# Varying a minibinder against a DUF3037 domain-containing protein

Our target is a DUF3037 domain-containing protein from Verrucomicrobiota.

Target sequence: MNPTQQACNYALLRFLPYPETGEFVNVGVLVSCQQPCSLWFVAERTMPERAKALFPKQNVQVFEASLEALRQEMERVKSGARDPKSVQHAFNESVRIRESVFRFGEVRTILTANPQTLAEELFSRYVRMEIPAMHGVQSASA

Starting binder: MSRHIREFKRVLRRLARKVARAARRGELSSELYAEAYNEAQDEFNELAEEAAEEGIDDNKEMNRLFAEFFAFLFRGGRDLPGFLRFLDQ

Computed backbone of the complex, before any changes:
């Protein structure tokens, strides 16, 4: 038993502007934890080159406006979820949304000693596909 | 208000009504949402280019309108009255 680790849920945010094709690019992540009791959303701020290459007719400004609007919606969701039950509900409702060109993938569970930084770590690892720095070491670009 | 912003609002009302109708009828699909998003994107681009040719920079206002339309879509197209009130301001 390791009391310093917490189980957190996460789902990657997908950009899939042509759902009939099934093609998508990961562009963000939503994380929920019970301890500390919160939600975190991290996403691209500009259209990544992978998305431009796969979807060349998509507009960068429109993509950015859409993600900013989504980020604001996630902040509203976060501010309304202040106890374990409401955090779990808010996460479940958010990941169930299918009415957008930005949709969450499968929910996964992960153990972490650092819930507050988990969303940034998962964004770096699974969205940006960056090689993780050793044991929390900052990136060389700092 | 420029004629390009007026026209963009007209397009967004039409698309919002289409999405809301489908939502009430249980006929929403990922394809319908993507179609609405992509059509609004195309109109954004066309009208912003037309405004720029006339020396009018409508991009900031059109971005504001698109962001609210996106939020309307993301919420499942369920608050049509709220979105229409937003556009009427």
């Amino acid at each position: 038993m390791n009391p310093t680790q917490q189980a957190c849920n996460y789902a990657l945010l997908r950009f899939l502007p042509y759902p009939e094709t099934g093609e998508f690019v990961n562009v963000g992540v939503l994380v929920s934890c019970q301890q500390p009791c919160s939600l975190w959303f991290v996403a691209e701020r500009t259209m990544p080159e992978r998305a431009k290459a796969l979807f060349p007719k998509q507009n960068v400004q429109v993509f950015e406006a859409s993600l900013e609007a989504l980020r604001q919606e996630m902040e509203r969701v976060k501010s309304g979820a202040r106890d374990p039950k409401s955090v779990q509900h808010a996460f479940n409702e958010s990941v169930r949304i299918r009415e957008s060109v930005f949709r969450f993938g499968e929910v996964r569970t992960i153990l972490t000693a650092n819930p507050q930084t988990l969303a940034e770590e998962l964004f770096s690892r699974y969205v940006r596909m960056e090689i993780p720095a050793m044991h929390g070491v900052q990136s060389a670009s700092a | 208000m420029s004629r390009h912003i007026r026209e963009f609002k007209r397009v967004l009302r039409r698309l919002a009504r289409k999405v809301a109708r489908a939502a009430r009828r249980g006929e929403l699909s990922s394809e319908l949402y993507a179609e609405a998003y992509n059509e609004a994107q195309d109109e954004f681009n066309e009208l912003a280019e037309e405004a720029a040719e006339e020396g009018i920079d409508d991009n900031k206002e059109m971005n504001r309108l698109f962001a609210e339309f996106f939020a309307f879509l993301f919420r499942g197209g369920r608050d049509l009255p709220g979105f229409l009130r937003f556009l009427d301001q």

Every structure here is predicted, and every outcome is computed rather than measured.

## Trial 1: F66L

We begin in the binder's third helix, where Phe66 rests against target Val62, and replace it with leucine. Predicted affinity is lower, so the starting sequence remains our working design. Leucine only grazes Val62, and binder Phe70 loses target Ala69, Leu70 and Phe102, although helix 2 gains some contacts. The ring may help position its neighbour.

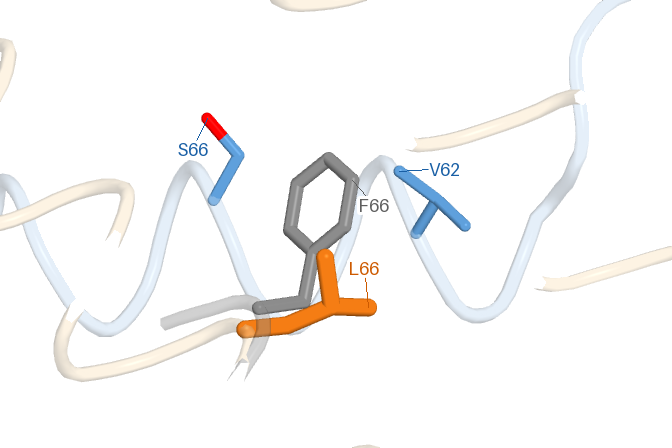
F66L beside target Val62 and Ser66, with the old side chain gray, the new one orange and target residues blue. Here and below, any dashes link polar atoms that lie close in one sampled model; the text goes by what most predictions agree on, which may be fewer bonds.

## Trial 2: Q41I

Over in helix 2, binder Gln41 lies against target Gln58, Asn59 and Val62 and hydrogen-bonds to the Asn59 backbone. Isoleucine here is predicted to be damaging. Only the Val62 contact survives, probably because a shorter, nonpolar side chain can neither reach as far nor supply the bond.

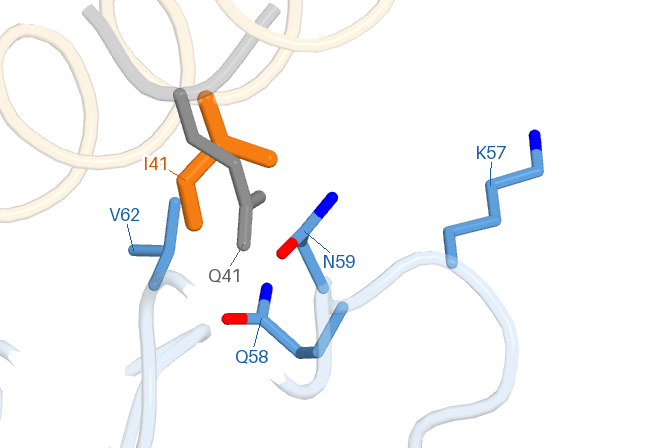
Q41I with target Lys57, Gln58, Asn59 and Val62.

## Trial 3: F70Q

Now take binder Phe70, in helix 3, whose ring sits on target Ser66, Ala69, Leu70 and Phe102. With glutamine, predicted affinity is far lower. The binder cannot be placed reliably, so we have no new contacts to read. A polar amide is presumably a poor match for this largely hydrophobic patch.

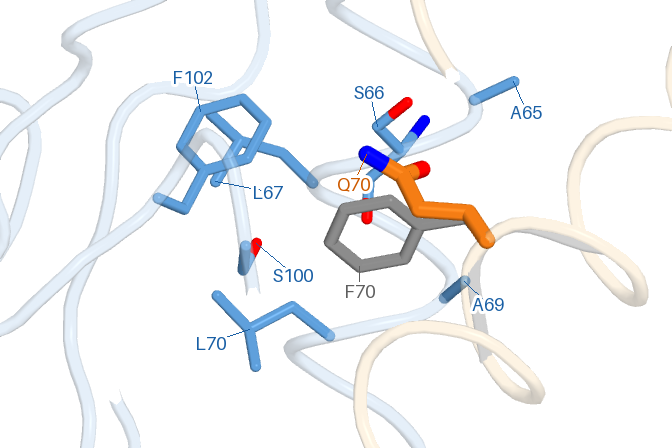
F70Q laid onto the earlier design's pose, near target Ser66, Ala69, Leu70 and Phe102.

## Trial 4: A34L

Binder Ala34, in helix 2, touches target Pro19. What happens with leucine? The replacement is predicted to be severely damaging. Leucine adds target Val101, but binder Ser30 leaves Pro19, and binder Asn38 loses its bond to the backbone of target Pro17. The branched side chain seems to fit at its neighbours' expense.

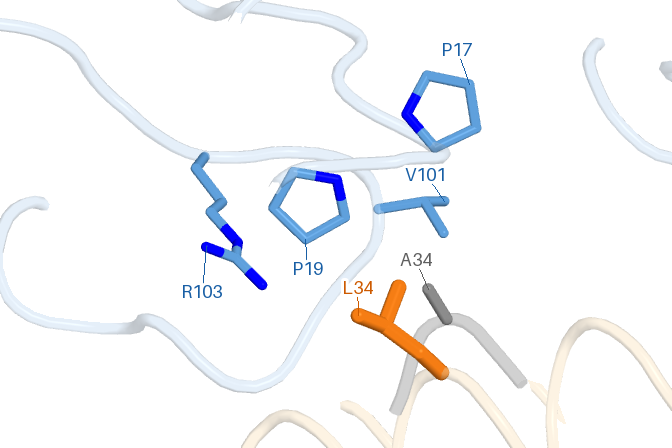
A34L among target Pro17, Pro19, Val101 and Arg103.

## Trial 5: F74W

Back in helix 3, binder Phe74 meets target Leu70, Met74, Ile97 and Ser100. We try tryptophan. Predicted affinity is higher, and this becomes the working design.

The indole keeps Leu70 and Ser100, and trades the others for target Glu73, Arg98, Phe102 and Phe104. Meanwhile, binder Ser30 gains hydrogen bonds to target Glu99, and binder Tyr33 reaches target Val101. The broader ring probably fills this site more completely.

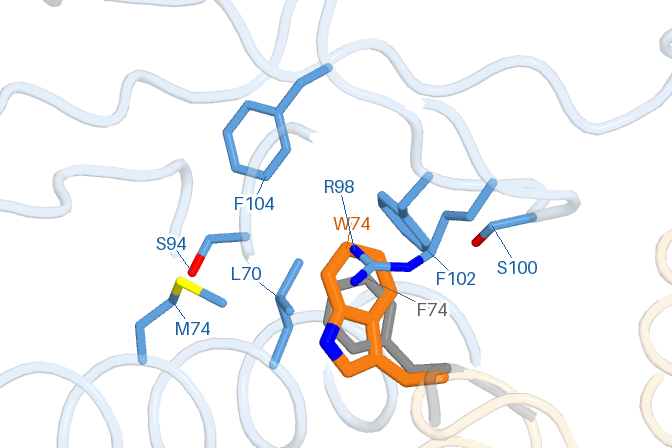
F74W with target Leu70, Met74, Arg98, Ser100, Phe102 and Phe104.

## Trial 6: N38I

Binder Asn38, in helix 2, hydrogen-bonds to target Gln58 and the backbone of target Pro17. Swapping it for isoleucine lowers predicted affinity. The new side chain merely brushes those residues and target Tyr18. A hydrocarbon cannot make either bond, which is the likely cost.

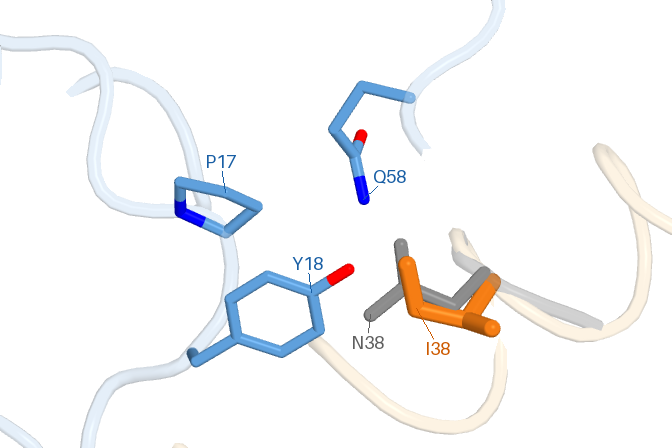
N38I beside target Pro17, Tyr18 and Gln58.

## Trial 7: Y33A

In the same helix, binder Tyr33 lies along the target loop of Glu99, Ser100 and Val101, with a hydrogen bond to Ser100. We replace it with alanine. This is predicted to be advantageous, and we carry it forward with Trp74.

Alanine touches only Glu99, which binder Leu28 now also meets, while binder Phe70 loses target Ala69. These contacts do not readily explain the gain. Perhaps the tyrosine crowds the loop.

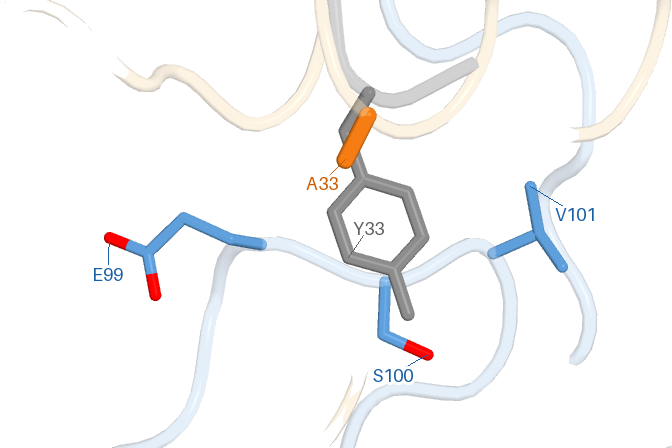
Y33A against target Glu99, Ser100 and Val101.

## Trial 8: R75Y

Consider binder Arg75, in helix 3. It forms a salt bridge with target Glu73, but also sits near the positive charge of target Arg76. With tyrosine, predicted affinity is much lower.

The ring finds no stable partner and the binder shifts, separating its Leu28 from target Glu99 and breaking the bond from its Gln41 to target Gln58. The salt bridge apparently helps hold the pose, outweighing any repulsion.

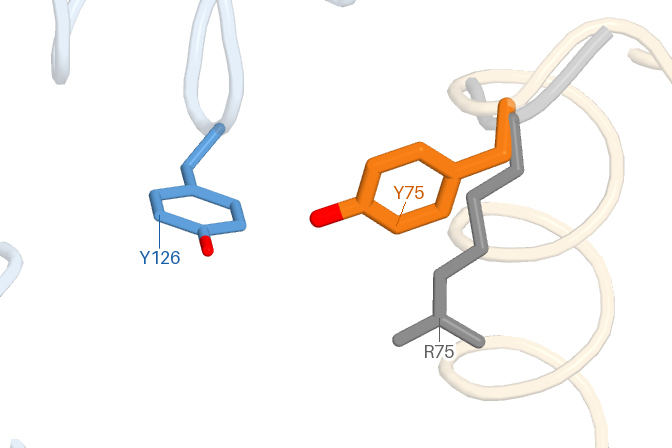
R75Y with the old binder laid onto the new pose, showing target Tyr126.

## Trial 9: A34F

We return to binder Ala34, still against target Pro19, this time with phenylalanine. The replacement is predicted to be damaging. The ring spreads across target Leu16, Pro17, Pro19, Glu99, Ser100, Val101 and Arg103, while binder Leu28 loses Glu99.

Notice that more contacts need not mean a better design. Space is probably tight here, though size cannot be everything, since leucine costs more in its trial. The flat ring may recover part of the penalty through packing.

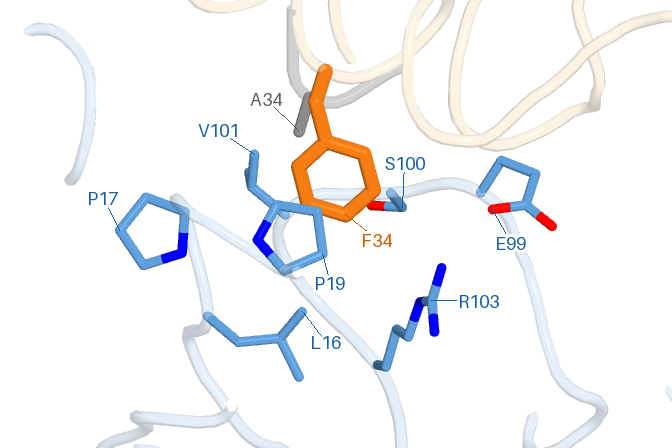
A34F among target Leu16, Pro17, Pro19, Glu99, Val101 and Arg103.

## Trial 10: F70L

Binder Phe70 now touches target Ser66, Leu70 and Phe102. Suppose we make it leucine. Predicted affinity is far lower. Leucine keeps the same partners; elsewhere, binder Tyr37 loses target Val62 and binder Asn63 gains target Gln61. Those changes hardly explain so large a drop, but it suggests that the site needs the ring's volume and shape as well as its hydrophobicity.

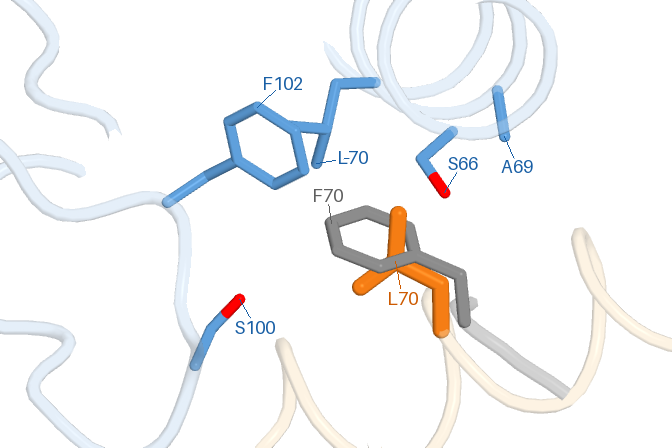
F70L with target Ser66, Ala69, Leu70, Ser100 and Phe102.

## Trial 11: N45D

Binder Asn45, in helix 2, touches and hydrogen-bonds to target Asn59. Aspartate, similar in shape but negatively charged, is predicted to be tolerated. Both interactions persist, plausibly because either side chain can accept a hydrogen bond. With no clear gain, the working design keeps asparagine.

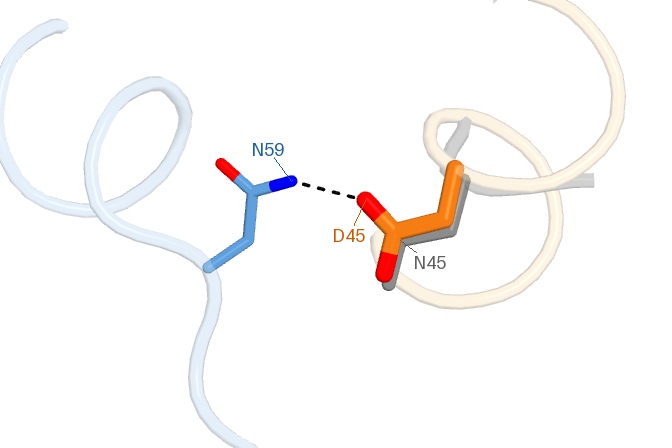
N45D beside target Asn59.

## Trial 12: F70E

Next we put glutamate in place of binder Phe70, facing target Ser66, Leu70 and Phe102. This is predicted to be severely damaging. As with glutamine, no trustworthy arrangement of the complex emerges. Burying a charge among nonpolar side chains is costly, and that probably compounds the loss of the ring.

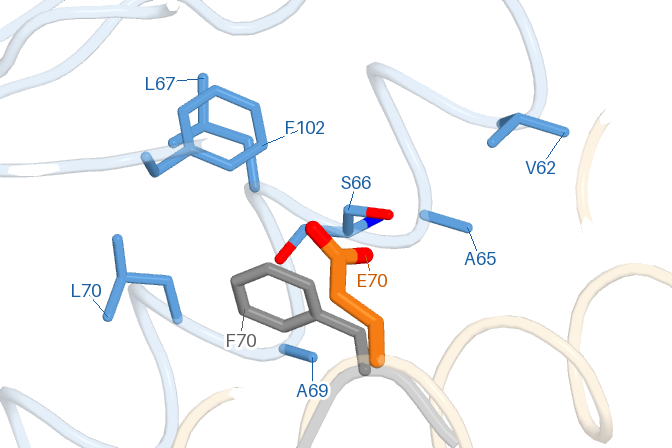
F70E laid onto the earlier design's pose, near target Ser66, Ala69, Leu70 and Phe102.

## Trial 13: W74L

In the working design, Trp74 covers target Leu70, Glu73, Met74, Ile97, Ser100 and Phe104. When leucine takes its place, predicted affinity is much lower. It reaches only Leu70, and binder Phe70 loses its own contact with that residue. So the predictions order this position by size: tryptophan, phenylalanine, then leucine, as we might expect if a broad surface needs covering.

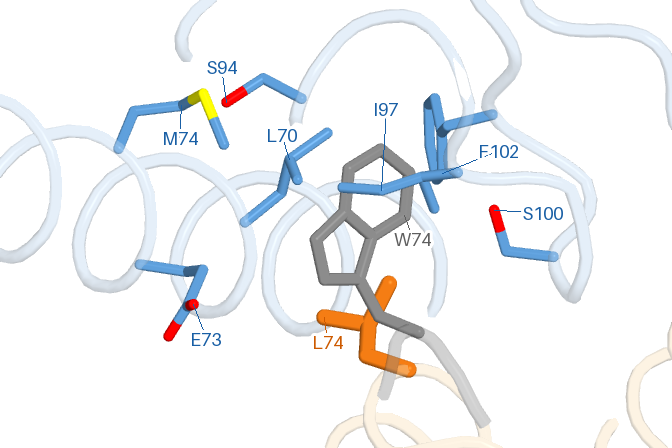
W74L with target Leu70, Glu73, Met74, Ile97 and Ser100.

## Trial 14: Y37M

Binder Tyr37, in helix 2, spans target Val62 and Val101. Methionine here is predicted to be highly damaging. It holds only Val101, and binder Gln41 loses its bond to target Gln58, although binder Phe70 regains target Ala69. A flexible chain seems unable to bridge the target's helix and loop as the rigid ring does.

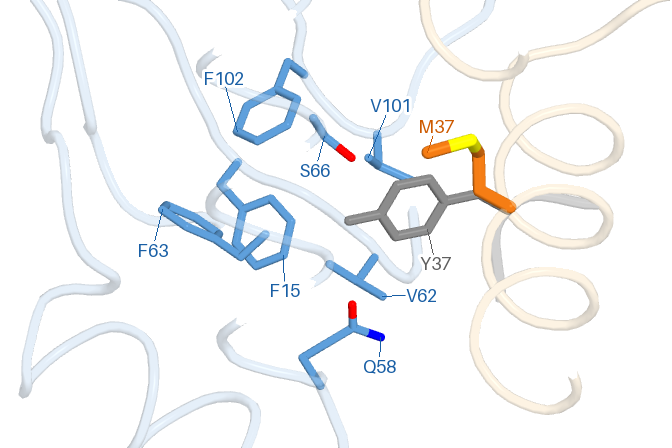
Y37M among target Gln58, Val62, Ser66 and Val101.

## Trial 15: Y37I

Staying with binder Tyr37, between the same target valines, we try isoleucine. Predicted affinity is far lower. Again Val101 remains and Val62 is lost. Both replacements are hydrophobic, so what is missing is probably the ring's reach and shape, and possibly its hydroxyl.

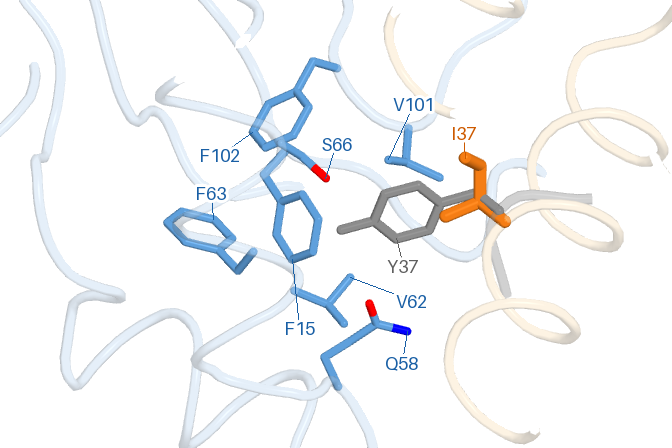
Y37I among target Phe15, Val62, Phe63, Ser66 and Val101.

## Trial 16: N63L

Binder Asn63, in helix 3, rests on target Ala65. What does leucine do here? It is predicted to be advantageous, and it joins the working design. Leu63 keeps Ala65 and adds target Gln61 and Val62, while binder Phe44 picks up target Asn59. The amide makes no hydrogen bond to the target, so a nonpolar group of similar size likely improves packing at little cost.

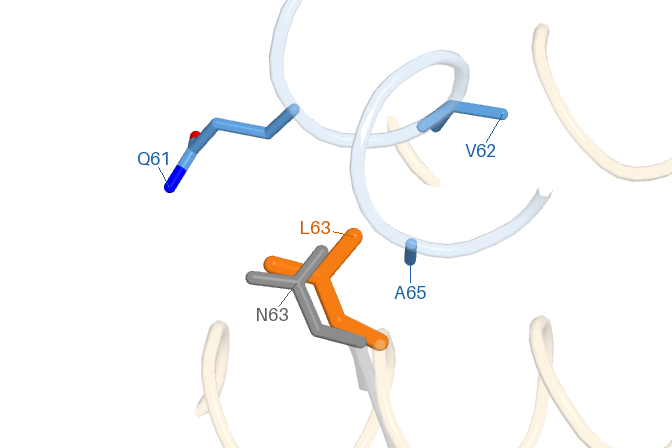
N63L against target Gln61, Val62 and Ala65.

## Trial 17: L28I

In a binder loop, Leu28 leans on target Glu99. Its isomer, isoleucine, leaves predicted affinity about the same, so leucine stays.

Ile28 still meets Glu99. Elsewhere, binder Ser30 loses its bonds to Glu99, and binder Ala67 leaves target Ala65. In exchange, binder Tyr37 and Trp74 pick up target Ser66 and Met74, respectively, and the binder's own Asn59 bonds to target Gln61. These changes may simply cancel.

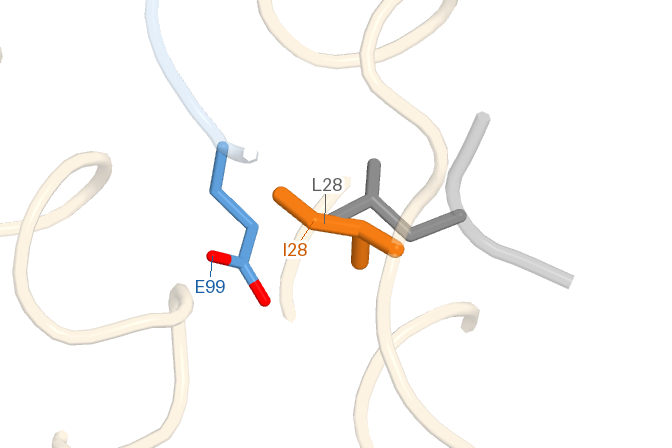
L28I beside target Glu99.

## Trial 18: F44V

Binder Phe44, in helix 2, contacts target Asn59 and Val62. Valine is predicted to be tolerated, with too little difference to alter the working design. It retains Val62 and gives up Asn59, which suggests that the ring's extra reach contributes little.

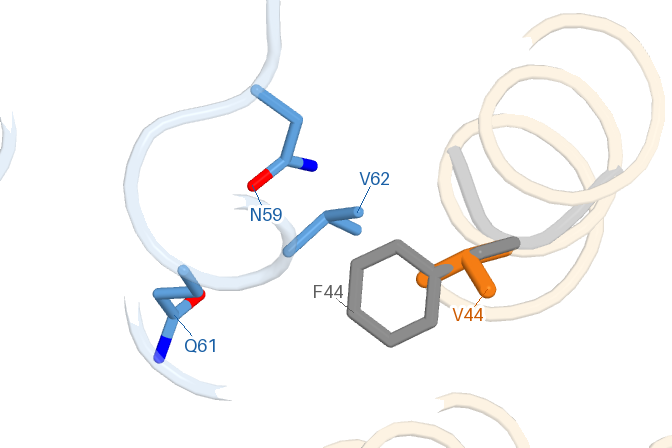
F44V with target Asn59, Gln61 and Val62.

## The best design and what the target wants

The best design carries Y33A/N63L/F74W. Its interface is confidently modelled, and its predicted affinity is far higher than that of the start.

Final binder: MSRHIREFKRVLRRLARKVARAARRGELSSELAAEAYNEAQDEFNELAEEAAEEGIDDNKEMLRLFAEFFAFLWRGGRDLPGFLRFLDQ

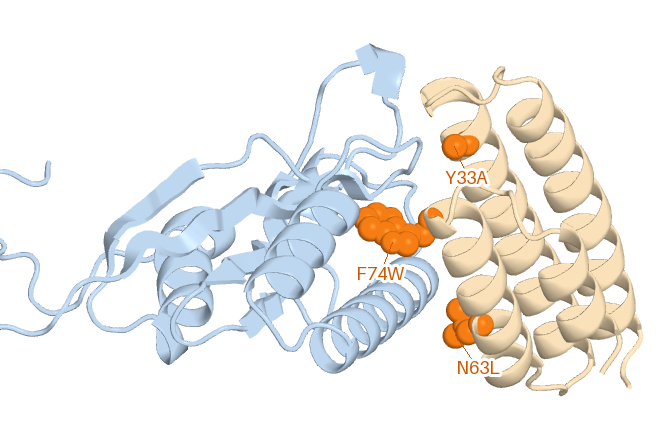
The final complex, with the target pale blue, the binder pale orange and the Y33A/N63L/F74W side chains as orange spheres.

So what should we take away? The predictions favor an aromatic core on the binder: Tyr37 across target Val62 and Val101, Phe70 against target Leu70 and Phe102, and Trp74 extending to target Phe104. Every non-aromatic replacement tried at these positions carries a large predicted cost. Beside that core, they favor binder Phe66 and a nonpolar Leu63, both on target Val62.

They also favor polar side chains with specific partners: binder Asn38 and Gln41 bonding to target Pro17, Gln58 and Asn59, and binder Arg75 paired with target Glu73. Alanine is preferred at binder positions 33 and 34, close to the target's loops, while positions 28, 44 and 45 tolerate the replacements we try.

For higher predicted affinity, then, avoid shrinking the core rings, putting polarity or charge at binder position 70, adding bulk at 34, or trading the bonds at 38, 41 and 75 for hydrophobic surface.